Client: The anti-sigma factor antagonist from Desulfovibrionaceae poses a mixed chemical problem. The site combines a helix carrying both acidic and basic residues with a loop rich in proline and phenylalanine, so a binder has to match charges in one place and fit greasy, uneven surface in another. The target sequence is: MELIVTTTGPVTVLKIDGRLDSGSSKELEDKVMGVVTGGATKVVMDFGGVDYINSSGLRVLLMAFQHLKRGGGMLHLCDIKDYMREVFEISGYNELFPIFPDQAQAVAGFKG
The binder is a nanobody of 112 residues, numbered sequentially along the chain. The starting sequence is: EVQLVESGGGLVQAGGSLRLSCVASGIDIGGKQMAWYRQPPGNERDWVATIANDYPAYADSVKGRFTVSRDNAKNTLYLQMNSLEPEDTATYYCWDQRNRIWGQGTLVTVSS

Predicted starting complex, target first:
């Protein structure tokens, strides 16, 4: 799993590439929690390079969401492939996170 | 069969307001990612607004003037357009990202 962190104005973008399984989810957790505890409040996670996610990966998203929400921030998701979208729908996580088709719209959602 | 039908377009003077409606059938739009696009005469379709899990996002050109919303009981997506400018003249389309379905469009003409 590879993670690229960029900033667009006040928004932090995390681009994830690879699989989110039990091993890689630990790496994701460490990096994401470092970003959110370091002060980021508007976070976009881009799933364009993600082909697989299990319960460990979904838990990391929930942890980040809960932390951001307590600090007055929010987590936006984008670029989820159709198959992965079904995983979020079955788990009910699509109702927790605003999901946008791409980064531009996910970033714009913080300005609206 | 999934169908999106836009209405509410027409001729309006600059500074005026219109409310567009997009009635969906064959799907329940509640909690879904829905969007408005517009196609100015002789140009490509441009993104206008998205509503993702009730979180709106807007293109910079319409921010502060347009509001996207939905009424789950009526299975209808709305676009409230205020402070209209001649540059807003376009055919406006409703878009369902999950099913990749376009509506037929409704023409908005803003005269100076």
């Amino acid at each position: 799993m590879e993670l690229i962190v960029t900033t667009t104005g006040p928004v932090t973008v995390l681009k994830i590439d690879g699989r989110l399984d039990s091993g890689s989810s630990k790496e994701l957790e460490d990096k994401v929690m470092g970003v959110v505890t370091g002060g980021a409040t508007k976070v976009v996670m881009d799933f364009g390079g993600v082909d697989y996610i299990n319960s460990s990966g979904l838990r990391v998203l929930l942890m980040a969401f809960q932390h951001l929400k307590r600090g007055g921030g929010m987590l936006h998701l984008c670029d989820i492939k159709d198959y992965m979208r079904e995983v979020f729908e079955i788990s009910g996580y699509n109702e927790l996170f605003p999901i946008f088709p791409d980064q531009a719209q996910a970033v714009a959602g913080f300005k609206g | 069969e999934v169908q999106l039908v836009e209405s509410g377009g027409g001729l309006v003077q600059a500074g005026g307001s219109l409310r567009l409606s997009c009635v969906a059938s064959g799907i329940d739009i509640g909690g879904k990612q829905m969007a408005w696009y517009r196609q100015p005469p002789g140009n490509e379709r441009d993104w206008v607004a998205t509503i993702a899990n009730d979180y709106p996002a807007y293109a910079d050109s319409v921010k502060g003037r347009f509001t996207v919303s939905r009424d789950n009981a009526k299975n209808t997506l709305y676009l409230q357009m205020n402070s209209l400018e001649p540059e807003d003249t376009a055919t406006y389309y409703c878009w369902d990202q999950r099913n990749r379905i376009w509506g037929q469009g409704t023409l908005v003409t803003v005269s100076s």
What does this first template already do at the site?

Consultant: Its CDR3 handles charge: binder R98 pairs with target E89, and binder R100 with target D82. Its CDR2 covers the loop. There, binder T50 and A52 pack on target F100, binder N53 hydrogen-bonds to the target backbone, and binder Y55 packs on target M74 and P98. Binder Q33, in CDR1, also rests on F100. The structures and the binding effects discussed here are all calculated estimates, and only experiments could confirm them.

Client: Take Y to E at position 55, in CDR2. What happens when that aromatic ring becomes an acid?

Consultant: Predicted binding is weaker, so the template stays as it is. Y55 packs on target M74 and P98, while the model gives E55 no reliable placement against the target. A likely reason is that a shorter, charged side chain is a poor replacement for a broad ring on a largely nonpolar patch.

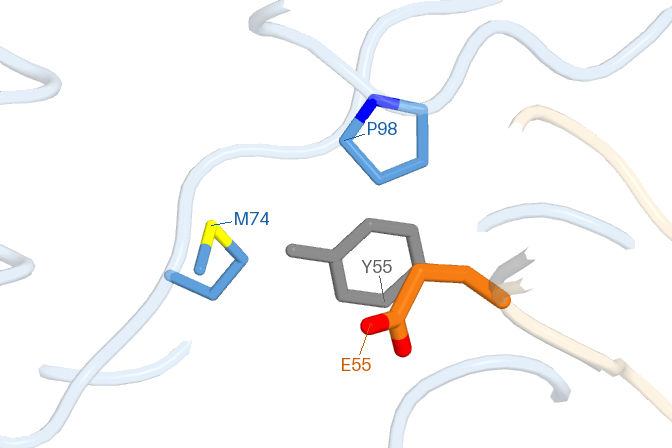
Close-up of Y to E at position 55, laid onto the template's pose, with the old side chain in gray, the new one in orange and target residues M74 and P98 in blue. Only one of the repeated predictions is pictured each time, with dashes for its possible hydrogen bonds; the text goes by what most predictions agree on, which may be fewer bonds.

Client: Two positions earlier in the same loop, consider N to F at position 53. Does an aromatic side chain suit that spot?

Consultant: The design comes out weaker in predicted binding, and the substitution is dropped. The N53 side chain hydrogen-bonds to the backbone of target N94 and F97. Phenylalanine has no side-chain group that can make such bonds, and it is much bulkier, which probably explains why the model loses a dependable pose.

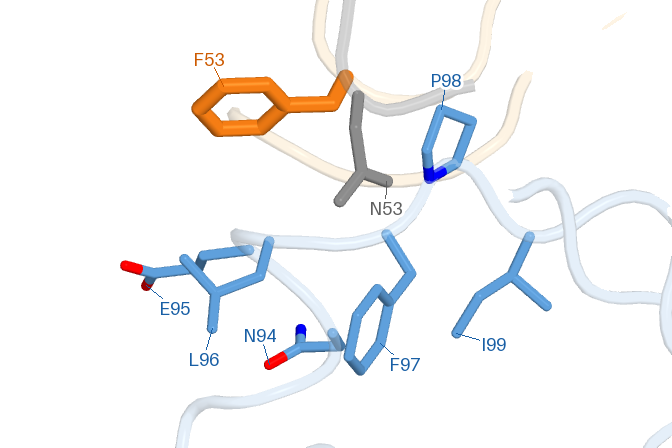
Close-up of N to F at position 53, laid onto the template's pose, with target residues N94, E95, L96, F97, P98 and I99.

Client: What about P to A at position 56? That residue seems to sit at the edge of the contact.

Consultant: Predicted binding is weaker here too, and the template keeps its proline. The contacts don't explain this well, because P56 only grazes target G109 and G112. Proline restricts the backbone more than alanine does, so a change in the loop's shape is possible, but that is a guess. The variant has no trustworthy modelled pose to check it against.

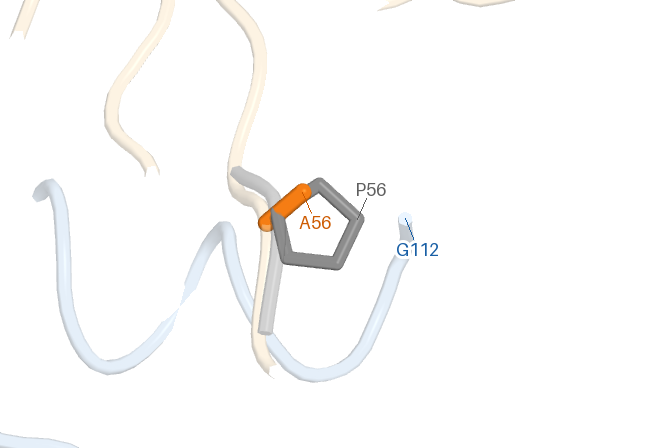
Close-up of P to A at position 56, laid onto the template's pose, with target residue G112.

Client: Return to position 55 with the opposite charge: Y to R.

Consultant: This design has stronger predicted binding, and R55 becomes part of the template. Y55 packs on target M74 and P98; R55 instead packs on target H76, P98, F100 and G109. The long arginine chain probably helps by covering more of this surface. Binder Q33 also gains a hydrogen bond to target R85, so the improvement may not come from position 55 contacts alone.

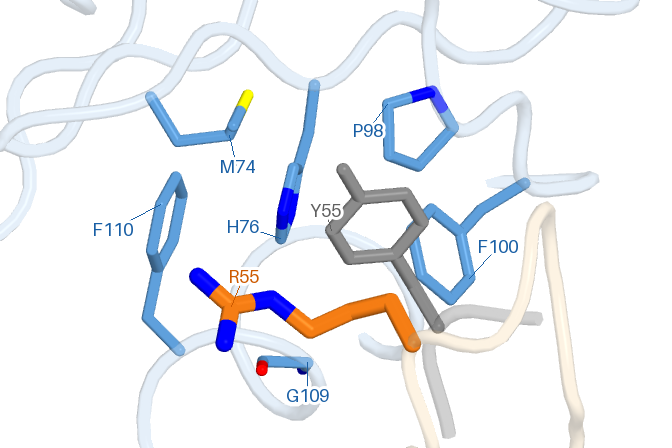
Close-up of Y to R at position 55, with target residues M74, H76, P98, F100, G109 and F110.

Client: With R55 in place, turn to CDR3. What does Q to D at position 97 do?

Consultant: It makes predicted binding stronger, and D97 joins the template. Q97 packs on target P101, whereas D97 forms a salt bridge with target R85. Exchanging a neutral side chain for an acid opposite a basic residue is the probable reason. Binder Q33 gives up its hydrogen bond to R85 but now packs on P101.

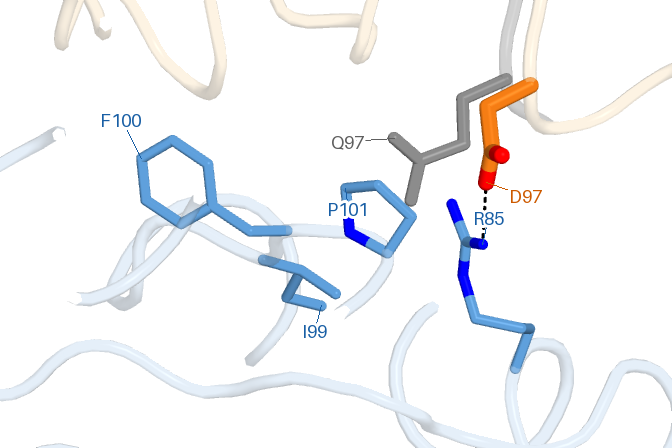
Close-up of Q to D at position 97, with target residues R85, I99, F100 and P101.

Client: The neighboring binder residue, R98, lies near both an acid and a base on the target. How does R to H at position 98 fare?

Consultant: Predicted binding is weaker, so R98 stays. R98 forms a salt bridge with target E89 and packs on both E89 and R85, even though its charge matches that of R85. H98 makes only marginal contact with the two. Histidine is shorter and often uncharged, so it is likely a weaker partner for E89, and easing the repulsion from R85 doesn't appear to make up for that.

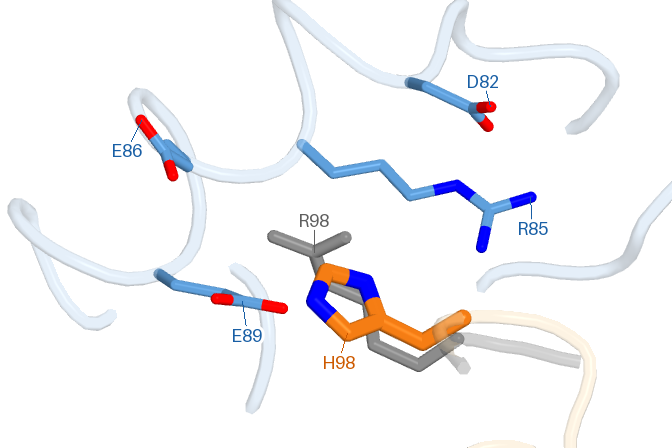
Close-up of R to H at position 98, with target residues D82, R85, E86 and E89.

Client: Back in CDR2, what follows from A to N at position 52?

Consultant: Predicted binding is much weaker, and the template keeps alanine. A52 packs on target P98 and F100, and the model finds no convincing pose for N52. Asparagine is both larger and more polar than alanine, and either property could be unwelcome against those two nonpolar residues.

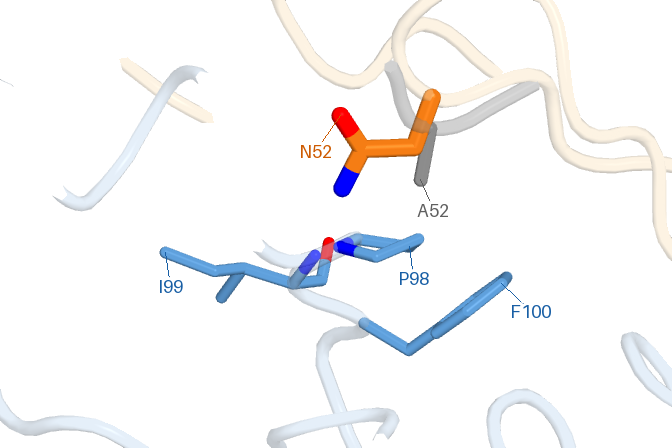
Close-up of A to N at position 52, laid onto the template's pose, with target residues P98, I99 and F100.

Client: Now T to V at position 50, which has nearly the same size and shape.

Consultant: Despite that similarity, predicted binding is much weaker, and T50 remains. T50 packs on target F100 and hydrogen-bonds to target Q105. Valine could fill similar space but has no hydroxyl, so losing the hydrogen bond is the likeliest cause. The model can't place the variant securely.

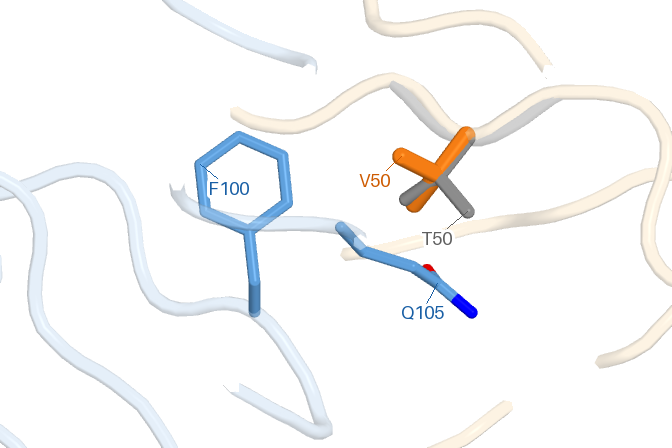
Close-up of T to V at position 50, laid onto the template's pose, with target residues F100 and Q105.

Client: Position 52 could also take a nonpolar residue. What about A to P there?

Consultant: Again predicted binding falls a long way, and the substitution is not kept. A52 has the same packing on target P98 and F100, and P52 yields no settled pose. Since proline is nonpolar, polarity can't be the whole story at this position. Its extra bulk or its stiffer backbone may be what the site rejects.

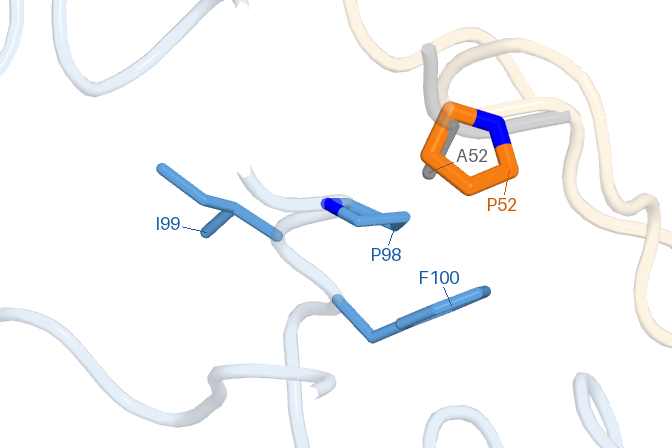
Close-up of A to P at position 52, laid onto the template's pose, with target residues P98, I99 and F100.

Client: Y to G at position 58 removes a whole aromatic side chain at the end of CDR2. What does that cost?

Consultant: Almost nothing: predicted binding is about level with the template, which therefore keeps Y58. Y58 packs on target G112, while G58 has only a faint contact with target A108. Binder N53 gains a hydrogen bond to the backbone of target N94, which may offset the lost packing. This ring seems to contribute little.

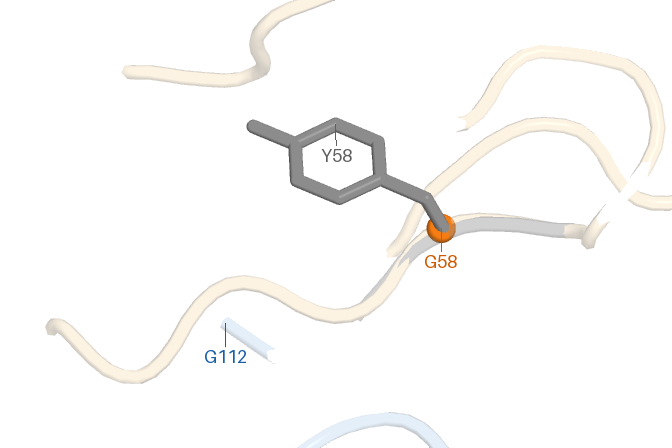
Close-up of Y to G at position 58, with target residue G112.

Client: And A to H at position 52, which brings in an aromatic ring?

Consultant: Predicted binding is much weaker, and alanine stays. As before, A52 packs closely on target P98 and F100, and H52 has no pose the model supports. Asparagine, proline and histidine differ in polarity and shape, but all are larger than alanine, so limited room is the simplest shared explanation.

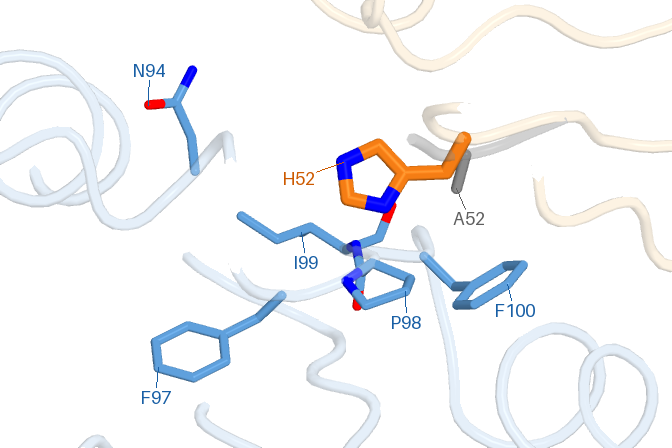
Close-up of A to H at position 52, laid onto the template's pose, with target residues N94, F97, P98, I99 and F100.

Client: In CDR3, take R to Y at position 100. Could a ring stand in for the charge?

Consultant: It doesn't appear so; predicted binding is much weaker, and R100 is retained. R100 forms a salt bridge with target D82. Tyrosine is neutral and can't replace that charge pairing, which probably accounts for the loss. The variant's pose is too uncertain to read new contacts from.

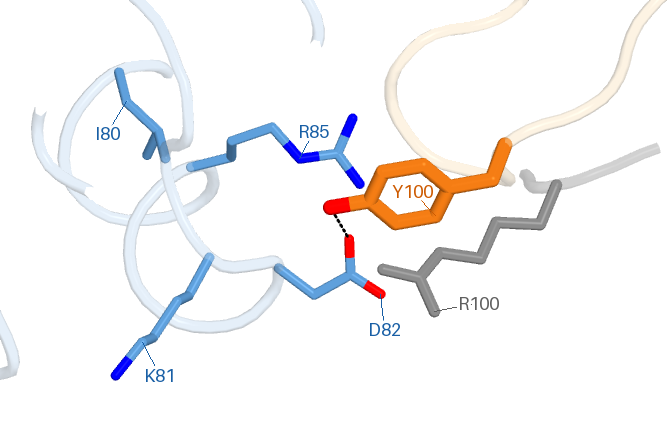
Close-up of R to Y at position 100, with target residues I80, K81, D82 and R85.

Client: Then what does R to E at position 100 do, with the charge reversed?

Consultant: It also leaves predicted binding much weaker, and the template doesn't change. Where R100 pairs with target D82, E100 would bring a second negative charge, so repulsion likely replaces attraction. No pose emerges with confidence.

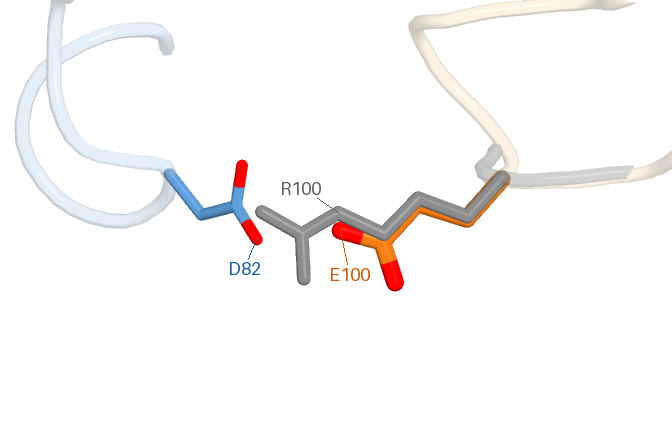
Close-up of R to E at position 100, laid onto the template's pose, with target residue D82.

Client: At position 50, T to I offers more greasy surface to F100. Does that help?

Consultant: No, predicted binding is much weaker, and threonine stays. T50 combines packing on target F100 with a hydrogen bond to target Q105. Isoleucine, like valine, can't make that bond through its side chain, and it is larger as well. The model again has no firm pose.

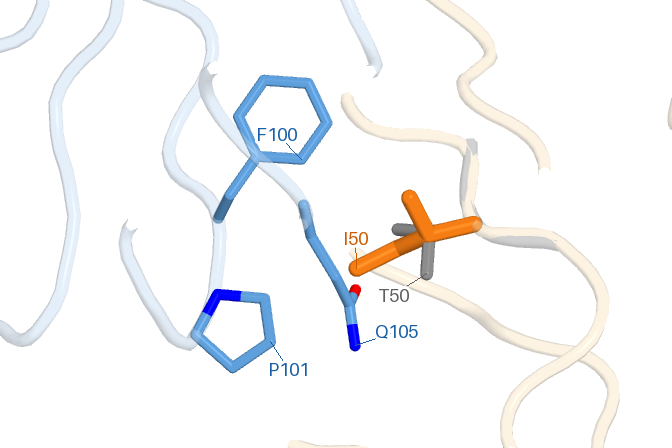
Close-up of T to I at position 50, laid onto the template's pose, with target residues F100, P101 and Q105.

Client: And T to L at the same position?

Consultant: The result is the same: much weaker predicted binding, with T50 kept. Leucine also lacks the hydroxyl that lets T50 bond to target Q105 while packing on F100. With no reliable pose, the loss of that polar contact remains an inference, but it fits valine, isoleucine and leucine alike.

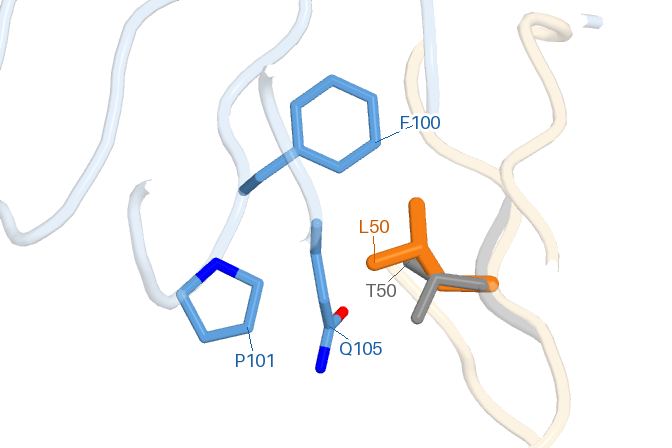
Close-up of T to L at position 50, laid onto the template's pose, with target residues F100, P101 and Q105.

Client: Consider CDR1, where Q to T at position 33 shortens the side chain. What changes?

Consultant: Predicted binding is much stronger, and T33 enters the template. Q33 packs on target F100 and P101. T33 keeps the P101 contact, gives up F100, and gains a side-chain hydrogen bond to the backbone of target I99. Binder D97 also now packs on P101. The smaller polar side chain may simply fit better here, though these few contacts don't fully explain so large a gain.

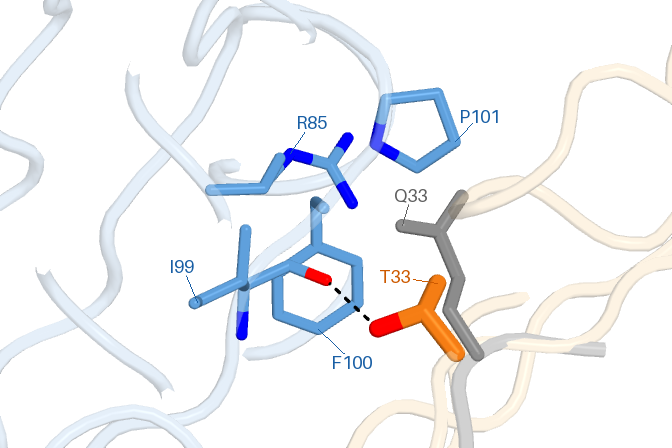
Close-up of Q to T at position 33, with target residues R85, I99, F100 and P101.

Client: With T33 in place, how does D to L at position 97 turn out?

Consultant: Predicted binding is much weaker, and D97 stays. D97 forms a salt bridge with target R85 and packs on target P101. Leucine is nonpolar and can't pair with R85, which is the probable cause. The model offers no dependable pose for L97.

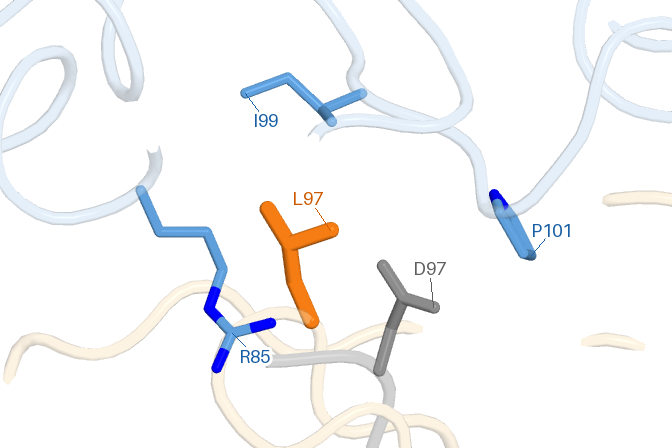
Close-up of D to L at position 97, with target residues R85, I99 and P101.

Client: Which design is the best overall, then?

Consultant: It is the template carrying T33, R55 and D97, whose predicted binding is much stronger than the starting design's. Its sequence is: EVQLVESGGGLVQAGGSLRLSCVASGIDIGGKTMAWYRQPPGNERDWVATIANDRPAYADSVKGRFTVSRDNAKNTLYLQMNSLEPEDTATYYCWDDRNRIWGQGTLVTVSS

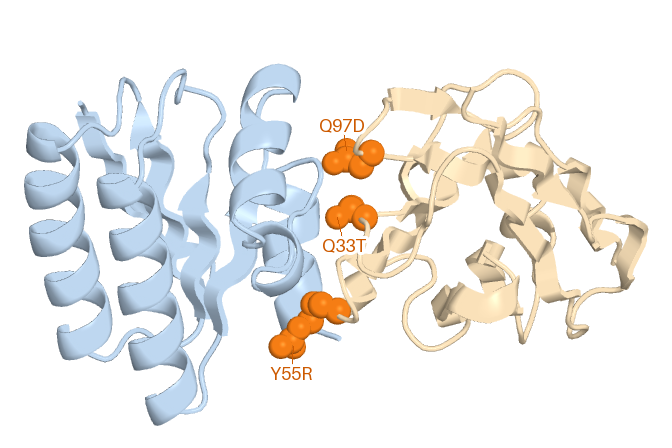
The whole final complex, with the target in pale blue, the binder in pale orange and the side chains that differ from the start as orange spheres.

Client: What does this target want from a binder?

Consultant: The predictions favor matched charges along the target's helix: an acid at binder position 97 for R85, and arginines at 98 and 100 for E89 and D82. Avoid neutral or acidic replacements at 100, and a leucine at 97.

Against the target's loop, they favor small, exact side chains. Position 50 needs a hydroxyl that bonds to Q105 while the residue packs on F100; purely greasy substitutes do badly. Position 52 should stay as small as alanine beside P98 and F100. Position 53 suits asparagine, which reaches the target's backbone, and not phenylalanine. At 33, threonine is preferred to glutamine, for reasons only partly visible.

Position 55 favors a long arginine that spreads over H76, P98, F100 and G109, and disfavors glutamate. Proline at 56 is worth keeping, although the cause is unclear. Position 58 looks tolerant, so it is a reasonable place to make changes needed for other purposes.